# A nanobody against a Leuconostoc phage head-tail adaptor

The target is a putative phage head-tail adaptor from Leuconostoc, or possibly one domain of it: MFNVKPSNFNHIVYFGEVGSQMGEDGIERDTFIPKFSAKFSPKSRSMTQQYSIFGTELQDTILIVIRHNKSVKRGLVVKMPNGRAYDIADISSDEQNIYITYDIITLKLNDKIEIGD

The starting binder is a nanobody (VHH) of 123 residues: QLQLQESGPGLVKPSETLSLTCTVSGGSISSGFSFWGWIRQPPGKGLEWIGDIDGFGTTFYNPSLENRVTISVDTSKNQFSLKLSSVTAADTAVYYCARFHRVSQYDPRLLVRGQGTLVTVSS

A model of the two together, with the target as the first chain:
């Protein structure tokens, strides 16, 4: 059951793709190429939820909520306000309001992508 | 060198819509992590942030104005615009278009500002 407060949609997130770019040292590195942005609300897990994911592939993931956006798909990379890149581990839709829907996005840190710009 | 130039009417009647356009030269408004928007300074008062928009169309508005303000971008013309509806004499101010940096909704940092244009709301 998803509970979302619209007043928490006050931060910006970028969705994009990975490109390769030659560094000054001659080594190609994966870099983030933004394609679109969205506002998000952070979502906390309860202590019970945290225990249920301990030891699973989800244990080091974070949650955000966005208004439903059909452009958000697995395979996209996400840049968060902390300047770090994340992979999308899961996308779940919130159907609590038939006129306004939300997606819950599960993010897993990706340390291999340099943020360009 | 990046430059911003405001254009639009200097006189607007009460209850009508204030409409301004900013033309950007020396750089592109499309894509990336740049924010483009508007500030204003009423006579004898400090600067007030109105709102901004990124190259992808995501907007941030001052809560005191958000029900009257629309900011849009036209990447083909390298322009962005302000519409402020239902104006009153309190909306008389010098309006500046600007480029911002931001991390969160209420933390815009002014990077570059236009020359400003006086808009007077009068009968």
């Amino acid at each position: 059951m998803f509970n979302v407060k619209p007043s928490n949609f006050n931060h910006i997130v970028y969705f994009g793709e990975v490109g390769s770019q030659m560094g000054e040292d001659g080594i190609e590195r994966d870099t983030f190429i933004p394609k679109f942005s969205a506002k998000f609300s952070p979502k906390s897990r309860s202590m019970t939820q945290q225990y249920s994911i301990f030891g699973t592939e989800l244990q080091d993931t974070i949650l955000i909520v966005i208004r439903h956006n059909k452009s958000v798909k697995r395979g996209l990379v996400v840049k968060m306000p902390n300047g770090r890149a994340y992979d999308i581990a899961d996308i779940s839709s919130d159907e609590q309001n038939i006129y306004i829907t939300y997606d819950i996005i599960t993010l897993k840190l990706n340390d291999k992508i340099e943020i360009g710009d | 060198q990046l430059q911003l130039q405001e254009s639009g009417p200097g006189l607007v009647k009460p209850s009508e819509t204030l409409s301004l356009t900013c033309t950007v030269s020396g750089g592109s408004i499309s894509s990336g992590f740049s924010f483009w928007g508007w500030i204003r300074q009423p006579p004898g008062k400090g600067l007030e942030w109105i709102g901004d928009i990124d190259g992808f169309g995501t907007t941030f508005y001052n809560p005191s104005l958000e029900n009257r303000v629309t900011i849009s971008v036209d990447t083909s013309k390298n322009q962005f615009s302000l519409k402020l509806s239902s104006v009153t004499a309190a909306d008389t101010a010098v309006y500046y278009c600007a480029r911002f940096h931001r991390v969160s909704q209420y933390d815009p940092r002014l990077l570059v500002r236009g020359q400003g244009t006086l808009v007077t709301v009068s009968s």

Numbering is sequential along each chain and follows no antibody scheme. Every structure and binding effect described here is a computational prediction, not a measurement.

The site is mostly β-strand. In the starting model, binder Phe33 in CDR1 and Phe56 in CDR2 share a patch around target Tyr14 and Pro34. Other CDR2 residues meet target Ile12, Ser37 and Lys39, while CDR3 reaches target Asn10. Each variant is made from, and compared with, the best design so far, called the reference.

## Binder Asp54 and the flanking loops

After Asp54Val and Gln105Arg, the binder is predicted to hold the target more loosely than the reference does. Binder Asp54 hydrogen-bonds to target Ser37, and binder Gln105 rests against target Asn10, pairing with it backbone to backbone. The variant has no reliable bound structure. Valine's side chain cannot form a hydrogen bond, and arginine adds length and positive charge, so either could be responsible. Neither is kept.

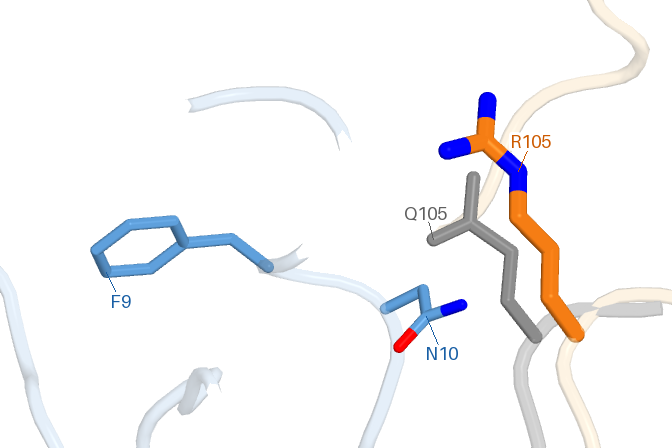
Gln105Arg near target Phe9 and Asn10, with the designs superposed, the old side chain gray, the new one orange and target residues blue. Each close-up shows one of several predicted models, with close polar atoms joined by dashes; some don't hold up in repeat predictions, and the text doesn't count them.

The computed outcome of Phe33Tyr with Asp54Thr is a loss of engagement. Binder Phe33 lies against target Tyr14, Phe32, Pro34, Lys79 and Asp117, where an added hydroxyl would need room and a polar partner. Threonine at binder position 54 can still hydrogen-bond, but lacks aspartate's charge and some of its reach toward target Ser37. The variant's placement is too uncertain to test either idea, and the reference stands.

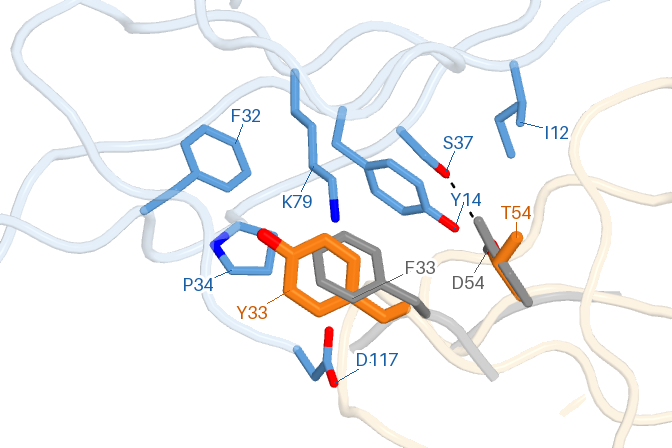
Phe33Tyr and Asp54Thr among target Ile12, Tyr14, Phe32, Pro34 and Ser37.

According to the prediction, Phe35Ser and Gln105Pro make the binder worse at holding the target. Binder Phe35 covers target Ile12, a hydrophobic contact that a small, polar serine is unlikely to replace. Proline has no amide hydrogen and restricts the backbone, which could upset the pairing with target Asn10. Both explanations are inferences, since no dependable complex emerges, and the pair is dropped.

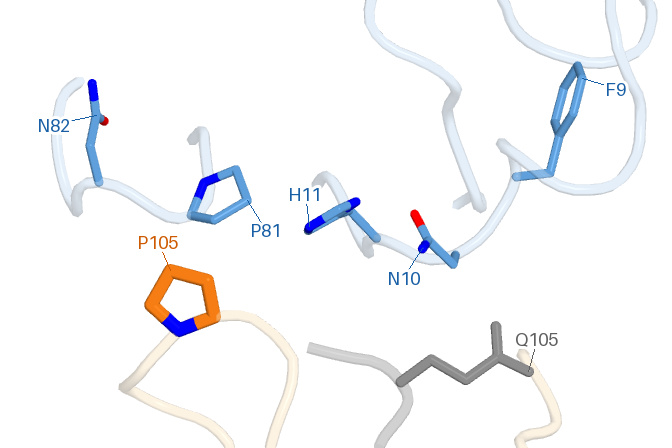
Gln105Pro in superposition, near target Asn10, His11 and Pro81.

## CDR2 along target Ser37 to Lys39

Were the binder to take on Thr58Gln, the expected result would be weaker binding. Binder Thr58 does two jobs, nestling against target Ile12 and Lys39 while hydrogen-bonding to target Ser37. Threonine suits this because it carries a methyl and a hydroxyl close to the backbone. Glutamine's polar group sits farther out and may overshoot, though the model cannot place it with confidence. Threonine stays.

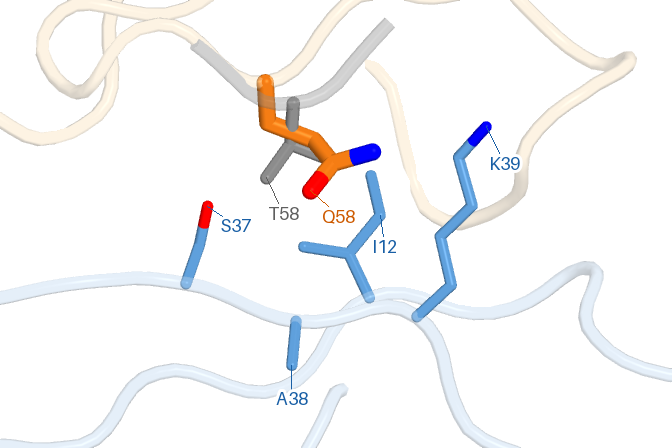
Thr58Gln beside target Ile12, Ser37, Ala38 and Lys39.

Thr58His with Thr59Asp is modelled as a probably worse binder, with no settled position on the target. Histidine, like glutamine, is larger than the threonine it replaces. Binder Thr59 hydrogen-bonds to target Lys39 through its backbone, which aspartate could in principle also do. An acid near a lysine looks attractive, but any such benefit fails to rescue this pair, and it is set aside.

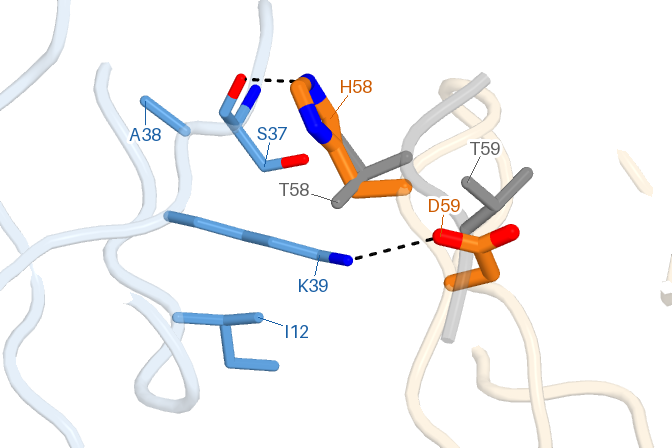
Thr58His and Thr59Asp beside target Ile12, Ser37, Ala38 and Lys39.

## The patch around target Tyr14 and Pro34

The variant with Phe33His and Asp54Asn behaves in the calculation as a compromised binder. Both substitutions roughly preserve shape while changing chemistry. Histidine offers a smaller, more polar ring to target Tyr14, Phe32 and Pro34, and asparagine offers a neutral amide to target Ser37 in place of a carboxylate. The new contacts are unresolved and the two effects cannot be separated, so the reference is unchanged.

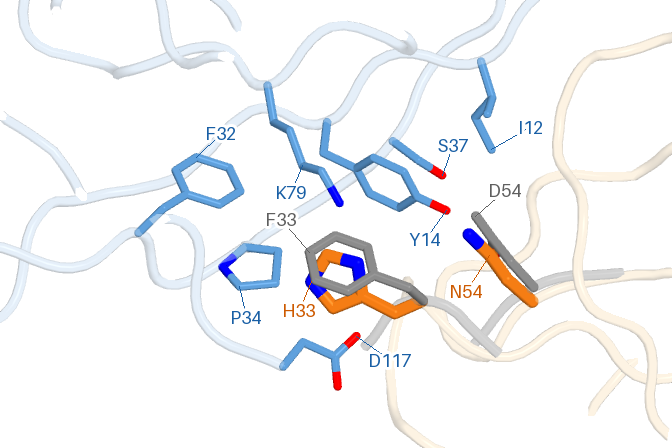
Phe33His and Asp54Asn in superposition, near target Tyr14, Phe32, Pro34 and Ser37.

After Phe33Pro alone, the modelled grip on the target is looser than that of the reference. Proline removes the ring that spreads across target Tyr14, Phe32 and Pro34, and it also constrains the CDR1 backbone. Position 33 evidently matters, although without a trustworthy complex, lost packing cannot be told apart from a distorted loop. Phenylalanine is retained.

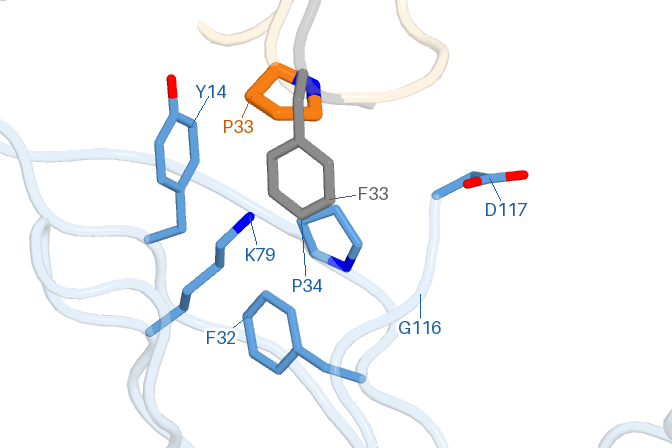
Phe33Pro among target Tyr14, Phe32, Pro34, Lys79 and Asp117.

For Phe56Met, the predicted outcome is a loss of engagement. Binder Phe56 lies against target Tyr14 and along the target stretch of Pro34, Lys35, Phe36 and Ser37. Where methionine would sit is unclear. It is also hydrophobic, but flexible and without a flat face, which suggests that this surface rewards a ring's shape as well as its nonpolar character. The substitution is not kept.

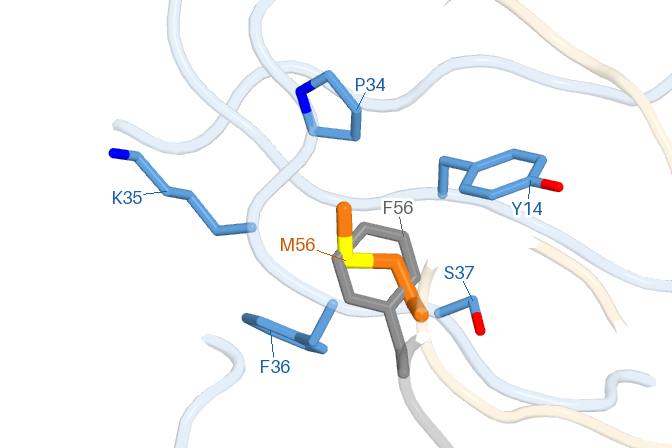
Phe56Met beside target Tyr14 and Pro34 through Ser37.

## Across the binding loops

According to the prediction, Thr59Ser and Gln105Asn make the binder better at holding the target. Binder Ser59 keeps the backbone hydrogen bond to target Lys39. Binder Asn105 loses glutamine's contacts with target Asn10 and finds no steady replacement, while binder Ile39, in the framework, gains a contact with target Phe2. These changes do not clearly explain the gain, and neither substitution can take sole credit. Both enter the new reference.

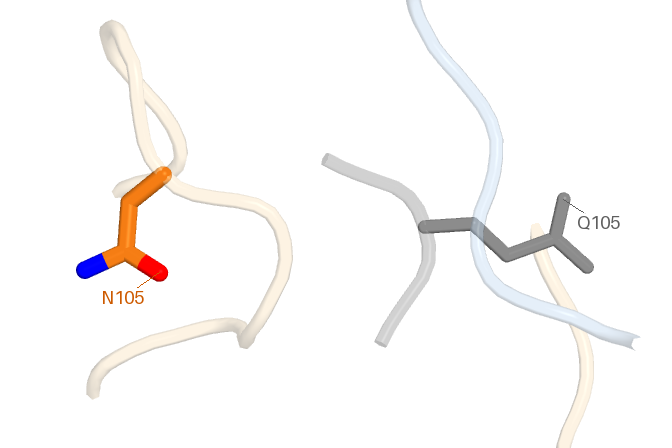
Gln105Asn in superposition, with no target residue close enough to draw.

Were this reference to take on Phe56Gly and Val103Thr, the computed result would be a large loss of binding. Glycine strips away the whole side chain that covers target Tyr14 and Pro34 through Ser37, whereas binder Val103 has no steady contact to lose. The missing ring is therefore the likelier cause, though the variant yields no credible bound arrangement to confirm it. The pair is discarded.

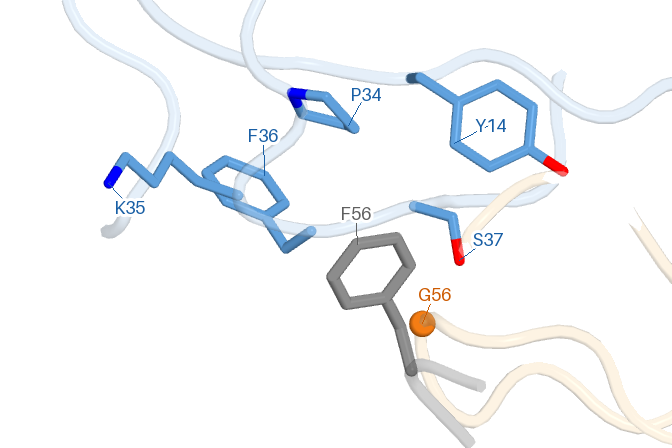
Phe56Gly in superposition, beside target Tyr14 and Pro34 through Ser37.

Gly55Arg is predicted to give a probably better binder. Binder Gly55 has no steady contact, and the arginine only grazes target Pro34. Elsewhere, binder Tyr106 in CDR3 comes to rest against target Asn10. The gain belongs to this single substitution, but so light a direct contact hardly accounts for it. Replacing a flexible glycine may steady the turn between binder Asp54 and Phe56. Arg55 joins the reference.

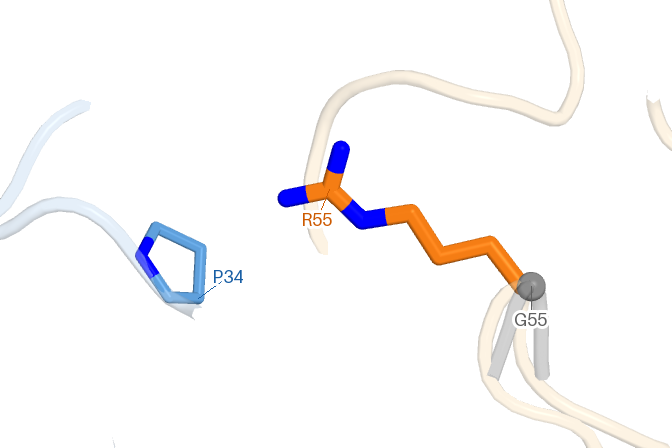
Gly55Arg near target Pro34.

The variant with Phe56Val and Ser104Asn behaves in the model as a severely compromised binder, and its docking is uncertain. Valine is hydrophobic but short and branched, so it probably cannot span the surface from target Tyr14 to Ser37. In the reference, binder Ser104 has a backbone hydrogen bond with target Pro81, which asparagine might disturb indirectly. The result fits the other replacements of Phe56 without isolating it, and neither substitution is kept.

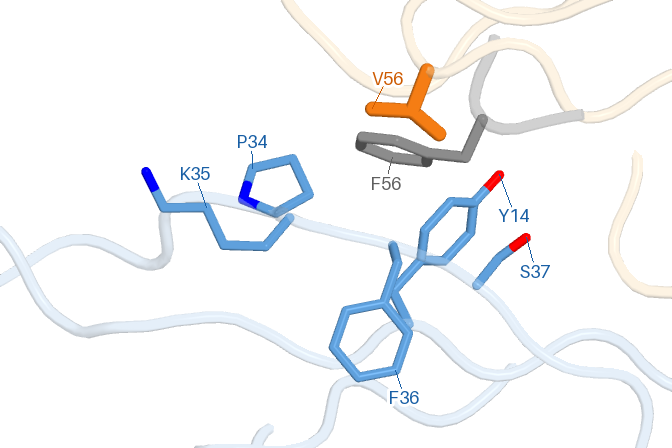
Phe56Val beside target Tyr14 and Pro34 through Ser37.

After Phe33Lys and Phe60Asn, the binder is expected to hold on far more loosely than the reference does. Binder Phe33 here meets target Tyr14, Phe32, Pro34 and Lys79, and binder Phe60 meets target Asn10, His11, Ile12 and Lys39. Both rings give way to polar side chains, and the new lysine may also be repelled by target Lys79. No reliable structure shows how the damage divides. Both phenylalanines stay.

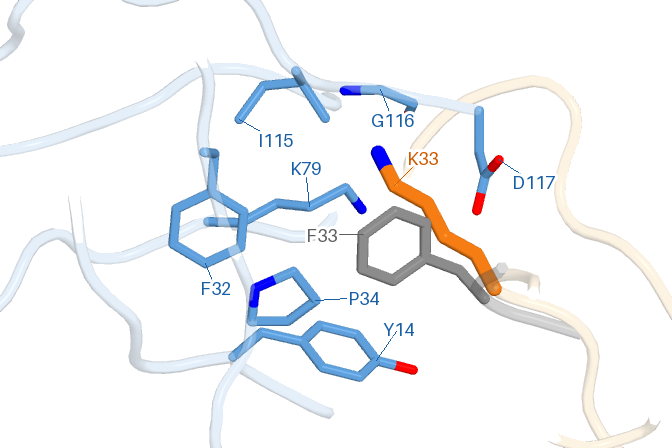
Phe33Lys in superposition, among target Tyr14, Phe32, Pro34, Lys79 and Asp117.

## CDR3 and the polar contacts of CDR2

The predicted outcome of Asp54Leu with Ser104Met is a large loss of engagement, with no well-defined complex. Leucine cannot replace aspartate's hydrogen bond to target Ser37, and methionine adds bulk where the binder backbone meets target Pro81. Every variant that replaces Asp54 has fared worse, which suggests a preference for the carboxylate, but each also carries a second substitution. This pair is left behind.

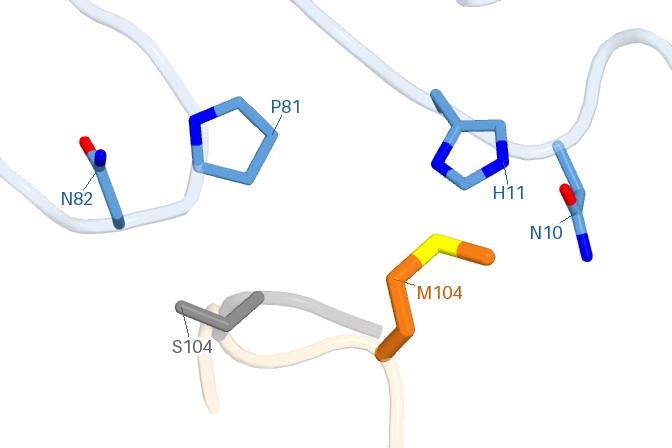
Ser104Met in superposition, near target Asn10, His11, Pro81 and Asn82.

According to the prediction, Val103Thr alone leaves the binder about as good at holding the target as before. Binder Val103 now just brushes target Pro81, and the similarly shaped threonine makes no steady contact, so little is at stake. This supports blaming Phe56Gly for the earlier loss involving Val103Thr, although the reference has since gained Arg55. Valine remains.

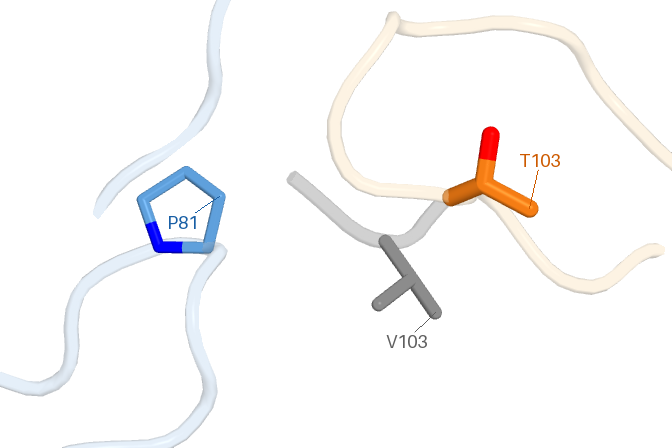
Val103Thr near target Pro81.

Were the binder to take on Ser59Thr and Phe100Leu, the modelled result would be weaker binding. The contacts do not explain it: binder position 59 keeps its backbone bond to target Lys39, and neither residue at binder position 100 steadily touches the target. Serine may be preferable at 59, or Phe100 may support the shape of CDR3. The reference keeps Ser59 and Phe100.

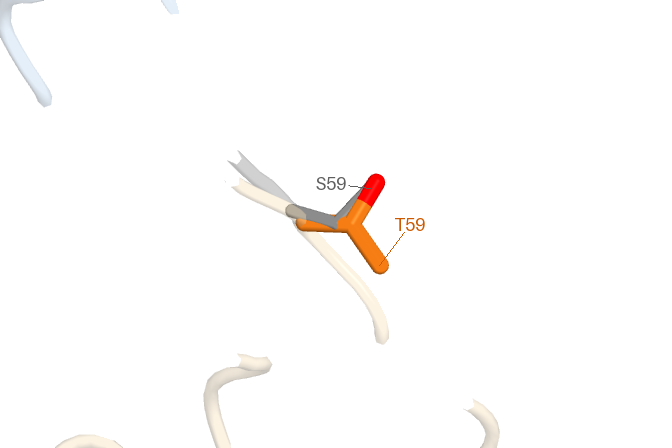
Ser59Thr, with no target residue close enough to draw.

Asn105Gln with Pro108Trp is computed to give a probably better binder. The restored Gln105 again lies against target Asn10 and pairs with its backbone, while binder Trp108, like the proline before it, has no steady target contact. Binder Val103 gains a backbone hydrogen bond with target Ile12 and settles against target Pro81. Binder Ser104 now meets target His11, and binder Tyr106 leaves target Asn10 and His11.

CDR3 thus appears to run alongside the target strand. Glutamine is present at 105 in the starting design without this longer pairing, so replacing the proline may help the loop adopt it, but no variant isolates that effect. Both substitutions are carried forward.

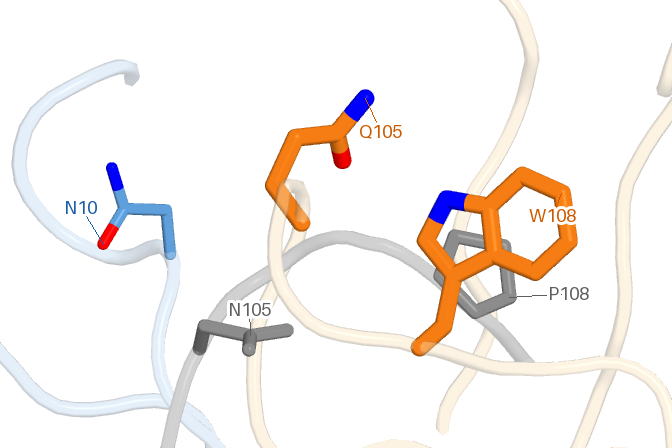
Asn105Gln and Pro108Trp in superposition, with target Asn10.

## The whole interface

The best design overall carries Gly55Arg, Thr59Ser and Pro108Trp relative to the start: QLQLQESGPGLVKPSETLSLTCTVSGGSISSGFSFWGWIRQPPGKGLEWIGDIDRFGTSFYNPSLENRVTISVDTSKNQFSLKLSSVTAADTAVYYCARFHRVSQYDWRLLVRGQGTLVTVSS

It is predicted to bind far better than the starting design, and its interface is modelled with confidence. Binder Phe33 now also makes a backbone hydrogen bond to target Tyr14 and reaches target Ile115.

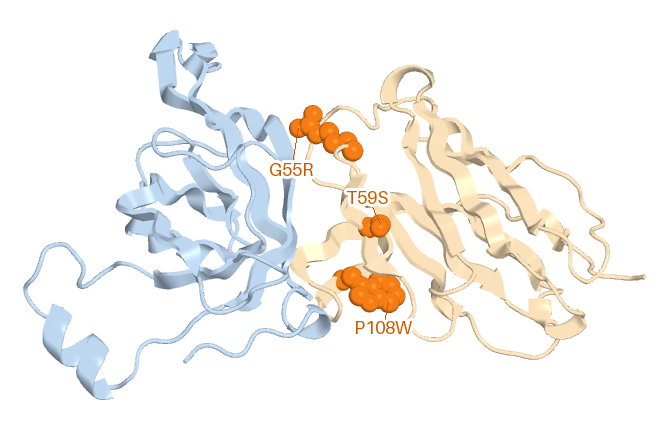
The whole final complex, with the target pale blue, the binder pale orange and the side chains that differ from the start as orange spheres.

Against this target, the predictions favor phenylalanine at binder positions 33 and 56, covering the patch around target Tyr14 and Pro34. They also favor compact polar side chains facing target Ser37, namely threonine at 58 and, on less direct evidence, aspartate at 54. Binder Phe35 covers target Ile12, and binder Phe60 lies against target Asn10 and Lys39. Both seem worth keeping, though neither is tested alone.

Much of the remaining interface runs through the backbone, with binder Ser59 bonded to target Lys39, and binder Val103 and Gln105 to target Ile12 and Asn10. Loop shape probably matters here, since the predictions favor Arg55, and Trp108 together with Gln105, although neither Arg55 nor Trp108 makes a firm contact.

The changes to avoid, by these predictions, are trading the contacting rings for small, flexible or polar side chains, enlarging residue 58, removing the carboxylate at 54, and putting proline where the binder's backbone meets a target strand.